The target was a Knr4/Smi1-like domain-containing protein from Leptonema illini, with the sequence: MSKSIDDIIKSIKQTKLFADRPIYSEERLQTIEKSIGFTFPEDYRSFVTRIEPELANFYFIDPHRSKKNADLVIFSRWNDDRFAFRKNGEIATILNDEETGHTWKNFTDWLLYVWGMSNRPVNPE

The starting design was a 63-residue minibinder: SAFAVEILRFDDFSVYLVFVEDGDDEYYLQVEVDNDGEATELGRIPADDNVRADVERIAEENR

Modelled complex:
């Protein structure tokens, strides 16, 4: 468990933008890993087993392989964008089943972006 | 010239989006800056209208 994931969880818990429950159990993650033949990175595992963020137009979704590029494992969406793990643990952005060329080195760096852009109250009016 | 907006602050580092214009390409660099001032690129995000509006709103809130 990286220090950065703990810091992000602490930051989220200082807001109301979360449910205090895991997105996935460890058992559920292991079932998905077996089903799709992919090992999730430890930072993703650490995060999704501890807290469920509640952000506008953003969702973690059950990981699954892209239909067009089976090397990509899609794990979340933000509006029409999908985000996927590459084999090497980088995070790729997908629109209409095609990579857009925007990537992050790992899940933690990607999560810092999502949280940084979304840790504001949803437009109140 | 670059325009930097802080989007997250932690005790030991902060995260910024930095506007970059490279020819016809406009994007934000996501950077982590530690307390010693060392910057590490974390990602790149196209500067579409929605991202720009969100970044400008955050910048205004930071003032």
């Amino acid at each position: 468990m990286s220090k950065s994931i703990d810091d992000i969880i602490k930051s989220i818990k200082q807001t109301k933008l979360f449910a205090d429950r895991p997105i996935y159990s460890e058992e559920r993650l292991q079932t998905i890993e077996k089903s799709i033949g992919f090992t999730f990175p430890e930072d993703y595992r650490s995060f999704v087993t501890r807290i469920e963020p509640e952000l506008a137009n953003f969702y973690f979704i059950d990981p699954h392989r892209s239909k067009k590029n089976a090397d990509l494992v899609i794990f979340s969406r933000w509006n029409d964008d999908r985000f996927a793990f590459r084999k090497n643990g980088e995070i790729a952005t997908i629109l209409n089943d095609e990579e857009t060329g925007h990537t992050w080195k790992n899940f933690t760096d990607w999560l810092l972006y999502v949280w940084g852009m979304s840790n504001r109250p949803v437009n109140p009016e | 010239s670059a325009f930097a907006v802080e989007i997250l602050r932690f005790d030991d580092f902060s995260v910024y989006l930095v506007f970059v214009e490279d020819g016809d390409d406009e994007y934000y660099l996501q950077v982590e800056v530690d307390n010693d001032g060392e910057a590490t690129e974390l990602g790149r995000i196209p500067a579409d209208d929605n991202v720009r509006a969100d970044v400008e709103r955050i910048a205004e809130e930071n003032r």

The site lay on the target's N-terminal region (M1 to S11), a loop (T100 to K105), and a helix and the loop after it (D109 to R120). The binder faced it with four strands, their loops and a helix. Structures and changes in binding were all computed, and none was measured. Each trial mutated the reference, the best binder up to that point, and was compared with it.

## Trial 1: Position 7

I7->K was predicted to weaken binding greatly and was rejected. On the binder's first strand, isoleucine had packed against target G116 and M117, whereas the lysine variant could not be docked with confidence. A charged side chain was probably a poor partner for this nonpolar stretch of helix.

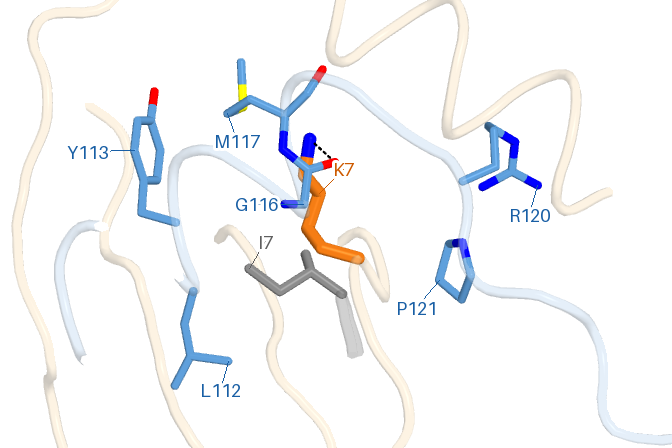
I7->K near target Y113, G116 and M117, with the old side chain gray, the new one orange and target residues blue. Throughout, dashed lines are the polar contacts of just the one model drawn; a bond that most other predictions lack is treated as absent in the text.

## Trial 2: Position 17

With L17->Q, the modelled interaction got weaker, and leucine stayed. This second-strand residue had rested on target Y113 and M117. No reliable complex emerged for glutamine, whose amide may have been costly to bury between an aromatic ring and a methionine.

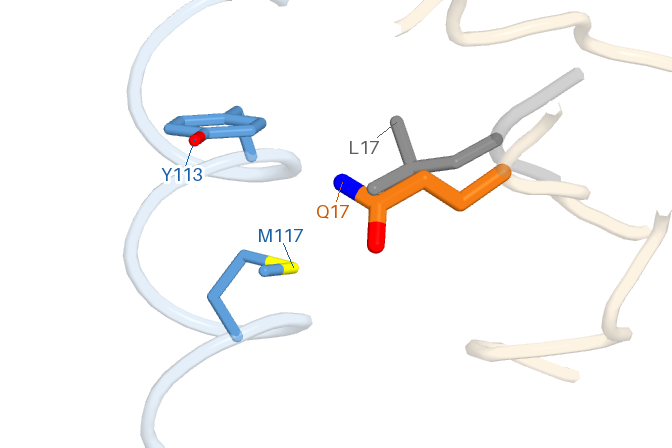
L17->Q laid onto the reference pose, with target Y113 and M117.

## Trial 3: Positions 43 and 44

G43->M and R44->Q together ranked lower and were dropped. On the fourth strand, glycine had grazed target T103 and W104, and arginine had grazed target H102 and T103. The variant's placement was uncertain, and neither mutation could be blamed individually.

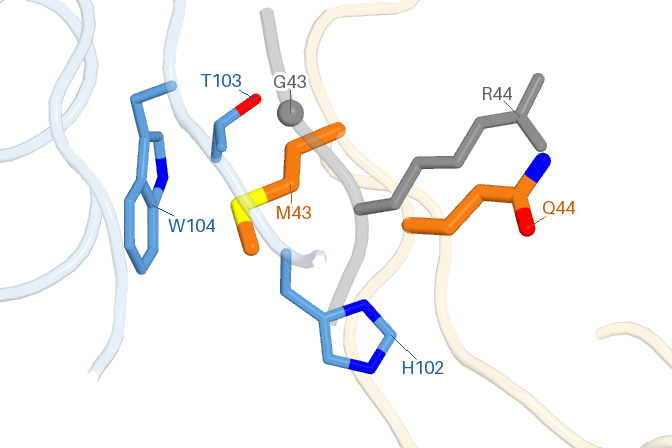
G43->M and R44->Q beside target H102, T103 and W104.

## Trial 4: Position 10

F10->M was expected to enhance affinity and became the reference. In a binder loop, phenylalanine had packed against target D7, I8, S11 and L112. Methionine kept all but L112, while binder E61 lost its salt bridge to target R120. These losses did not explain the gain, though a flexible side chain may have fitted the surface better than a rigid ring.

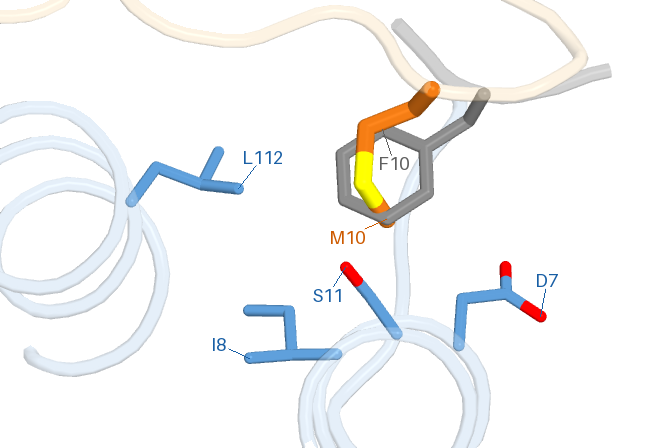
F10->M among target D7, I8, S11 and L112.

## Trial 5: Position 8

L8->S ranked far lower, so leucine was retained. From the first strand it had covered target W115 and G116. Serine only brushed target L112, G116 and R120, and binder M10 lost contact with target D7. The small polar side chain presumably left the tryptophan without its hydrophobic partner.

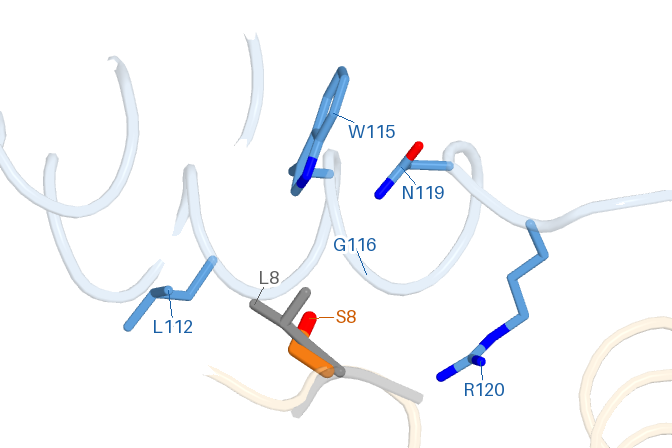
L8->S with target L112, W115, G116 and R120.

## Trial 6: Position 46

P46->L was predicted to strengthen binding and was carried forward. Like proline, leucine packed against target H102, but its backbone also hydrogen-bonded to that residue. Further along the fourth strand, binder L42 gained a backbone hydrogen bond with target K105. Proline lacks an amide hydrogen and restricts the chain, so its removal plausibly helped the strand pair with the target loop.

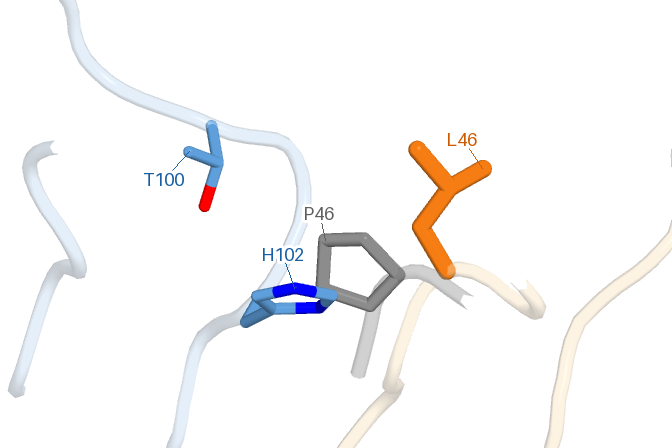
P46->L next to target T100 and H102.

## Trial 7: Position 43

G43->E was expected to reduce affinity and was not kept. Where glycine had made only glancing contact, glutamate packed on target W104 and hydrogen-bonded to the backbone of target K105, but came close to the like-charged target D109. Binder L42 and R44 lost their backbone bonds to target K105 and T103, and L42 lost its packing on D109. The disrupted pairing and charge repulsion apparently outweighed the new contacts.

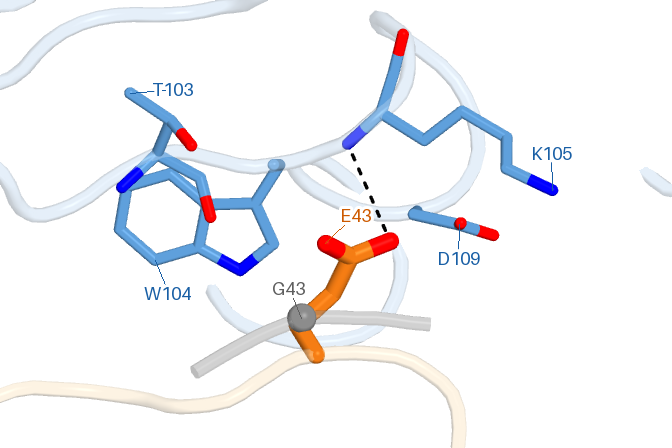
G43->E with target T103, W104, K105 and D109.

## Trial 8: Position 25

D25->R strengthened the modelled interaction and joined the reference. Aspartate, on the third strand, had made no consistent contact with the target. Arginine just reached target G101, while binder L17 lost its packing on target M117. The contacts offered no clear reason for the improvement.

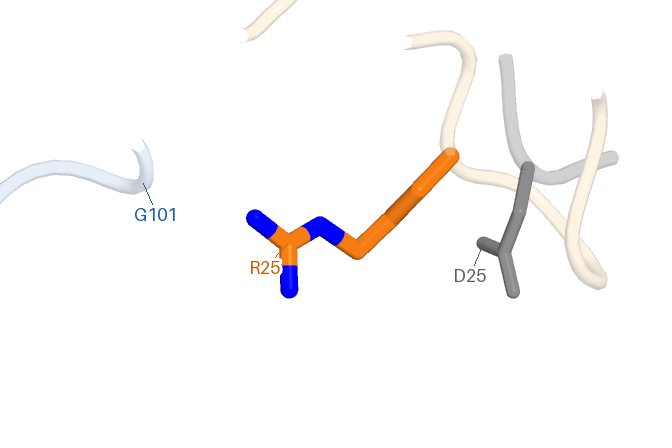
D25->R near target G101.

## Trial 9: Position 57

R57->M was predicted to weaken binding sharply and was discarded. This arginine, on the binder's helix, had only skimmed target R120, yet methionine left the complex without a dependable pose. So slight a contact did not account for the loss.

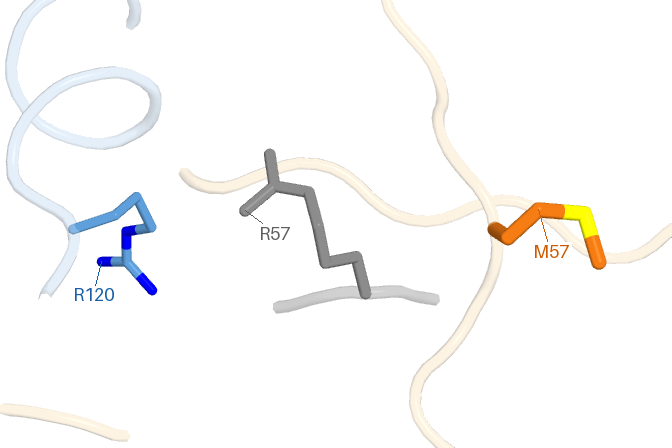
R57->M laid onto the reference pose, with target R120.

## Trial 10: Position 57

R57->V also ranked far lower, and arginine remained. Again the binder could not be confidently positioned. Since both a flexible and a branched nonpolar residue fared badly, arginine's charge may have mattered, perhaps within the binder rather than through its faint contact with target R120.

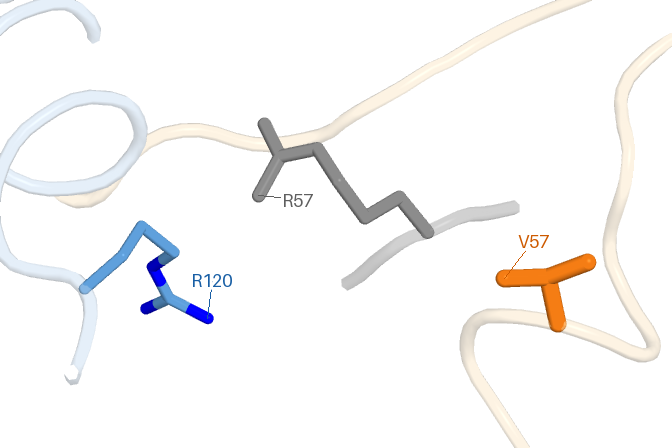
R57->V laid onto the reference pose, with target R120.

## Trial 11: Positions 42 and 46

L42->A and L46->E together were expected to enhance affinity, and both were adopted. Alanine preserved leucine's backbone bond with target K105 and its packing on target D109. Glutamate kept the packing on target G101 and H102 and the backbone bond to H102, adding a hydrogen bond to the backbone of G101. Elsewhere, binder F13 gained contact with target M1, while binder D12 and E32 approached the like-charged target D7 and D109, respectively. This trial alone could not divide the credit.

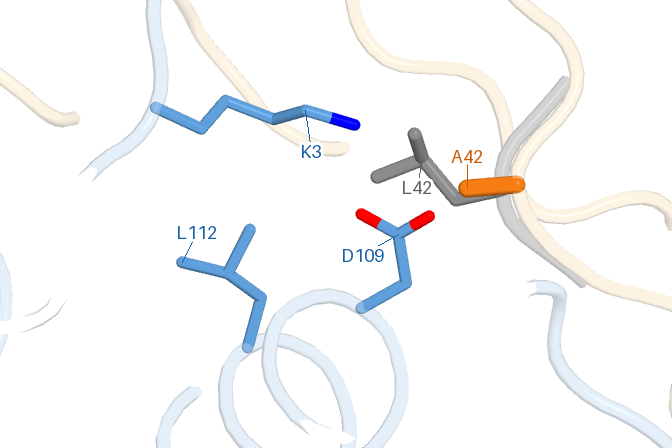
L42->A with target K3, D109 and L112.

## Trial 12: Position 11

D11->E left predicted binding essentially unchanged, and the reference stood. Both acids formed a salt bridge from the binder's loop to target K10, which seemed to tolerate either length.

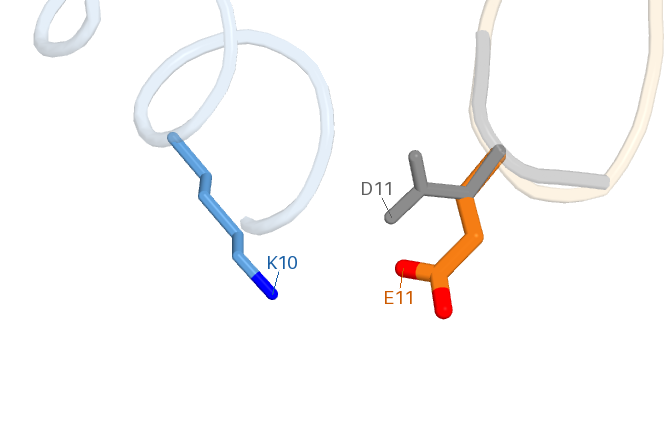
D11->E opposite target K10.

## Trial 13: Position 44

R44->A ranked lower and was set aside. Alanine maintained arginine's backbone bond with target T103, and the backbone of binder E41 gained a bond to target K105, but binder D48 lost its hydrogen bond to target H102. The arginine side chain may have helped indirectly, by holding neighbouring residues in position.

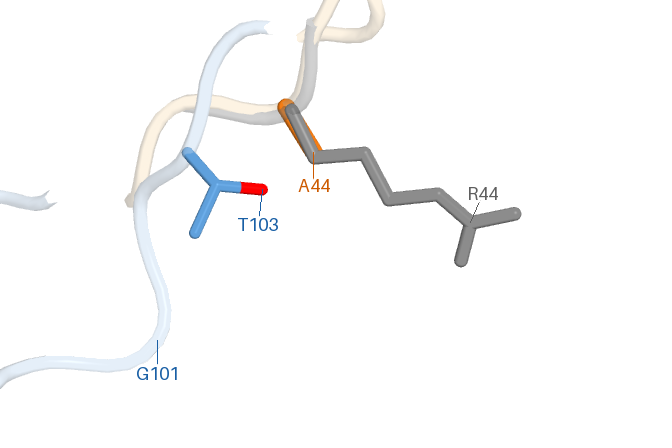
R44->A beside target G101 and T103.

## Trial 14: Positions 43 and 50

G43->S with N50->L was expected to reduce affinity greatly, and neither was kept. Serine packed on target W104, which glycine had only grazed, and leucine on the binder's helix contacted target W78 as asparagine had. Binder N62 gained a hydrogen bond to target R120, but binder R57 drew near that same positive charge, and binder I7 lost target G116.

The backbone bonds from binder A42 and R44 to target K105 and T103 also disappeared. The same loss with G43->E suggested that a side chain at position 43 obstructed the pairing, although N50->L may have contributed.

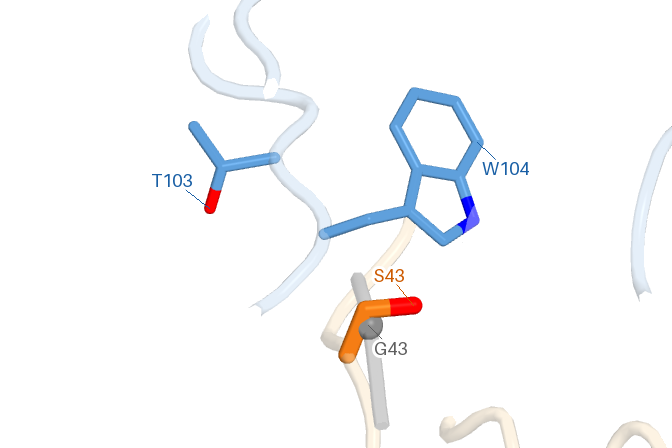
G43->S with target T103 and W104.

## Trial 15: Position 15

V15->Y made the modelled interaction much weaker and was rejected. Valine, on the second strand, had lightly touched target L112, and the tyrosine variant yielded no trustworthy arrangement. There was probably too little room for the ring.

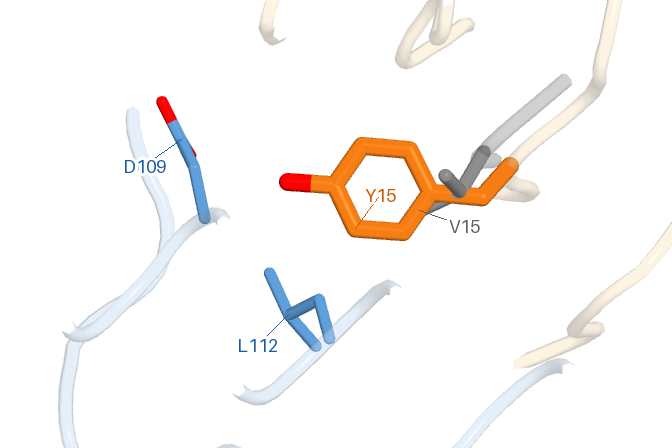
V15->Y near target D109 and L112.

## Trial 16: Positions 32 and 33

E32->V and V33->I, on the third strand, ranked about level with the reference and were not adopted. Glutamate had packed on target M1 and formed a salt bridge with target K3, while lying near the like-charged target D109. Its replacement simply packed on K3, so lost attraction and relieved repulsion may have cancelled. Isoleucine lacked V33's faint contact with M1, binder F13 also lost M1, and binder R57 approached target R120.

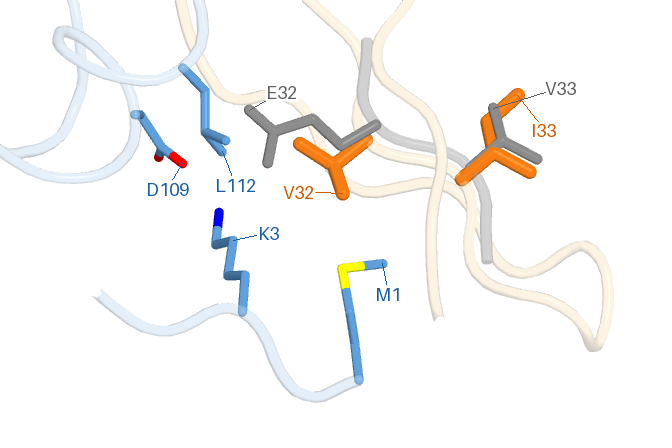
E32->V and V33->I with target M1, K3, D109 and L112.

## Trial 17: Position 42

Restoring leucine by A42->L was predicted to weaken binding, so alanine stayed. Both residues made the backbone bond with target K105 and packed on target D109. With leucine, binder E32 moved away from D109, but binder F13 and D34 lost target M1, and binder R57 neared target R120. The larger side chain may have displaced the binder from the target's N-terminus. This reversal isolated a benefit of alanine, while the separate effect of L46->E remained unknown.

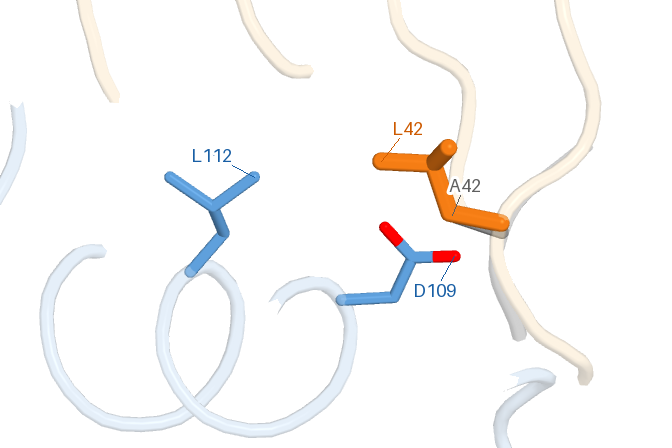
A42->L against target D109 and L112.

## The resulting design

The best design came from trial 11 and differed from the start by F10->M, D25->R, L42->A and P46->E. It ranked far higher than the starting design, with a confidently predicted interface.

Its sequence was: SAFAVEILRMDDFSVYLVFVEDGDREYYLQVEVDNDGEATEAGRIEADDNVRADVERIAEENR

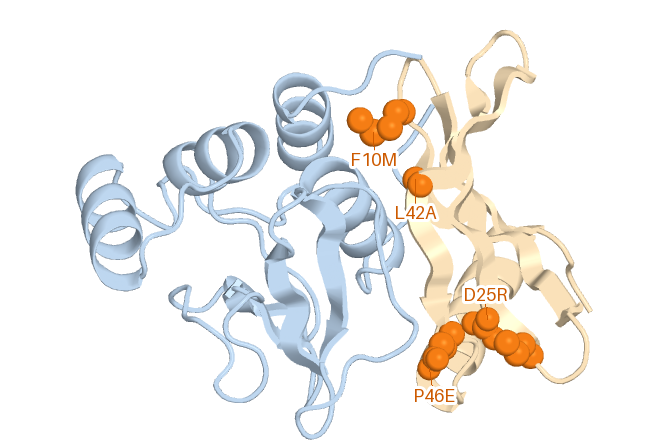
The final complex, with the target pale blue, the binder pale orange and side chains that differ from the start as orange spheres.

The predictions favored a hydrophobic face against the target helix, with binder I7, L8 and L17 covering target L112, Y113, W115, G116 and M117. Binder I45 and I58 extended this face, and binder Q30 hydrogen-bonded to target W104 and D109, though these three were never varied. Near the target's N-terminus, the models preferred methionine to phenylalanine at binder position 10 and accepted either acid at 11, opposite target K10.

They also favored backbone pairing between the binder's fourth strand and target H102 to K105, with a small alanine at 42, glycine at 43, arginine at 44, and leucine or glutamate in place of proline at 46. Arginine was preferred at binder positions 25 and 57, for reasons the contacts left open. The changes to avoid, by these predictions, were polar or charged residues at 7, 8 and 17, added bulk at 15, 42 and 43, and nonpolar replacements at 57.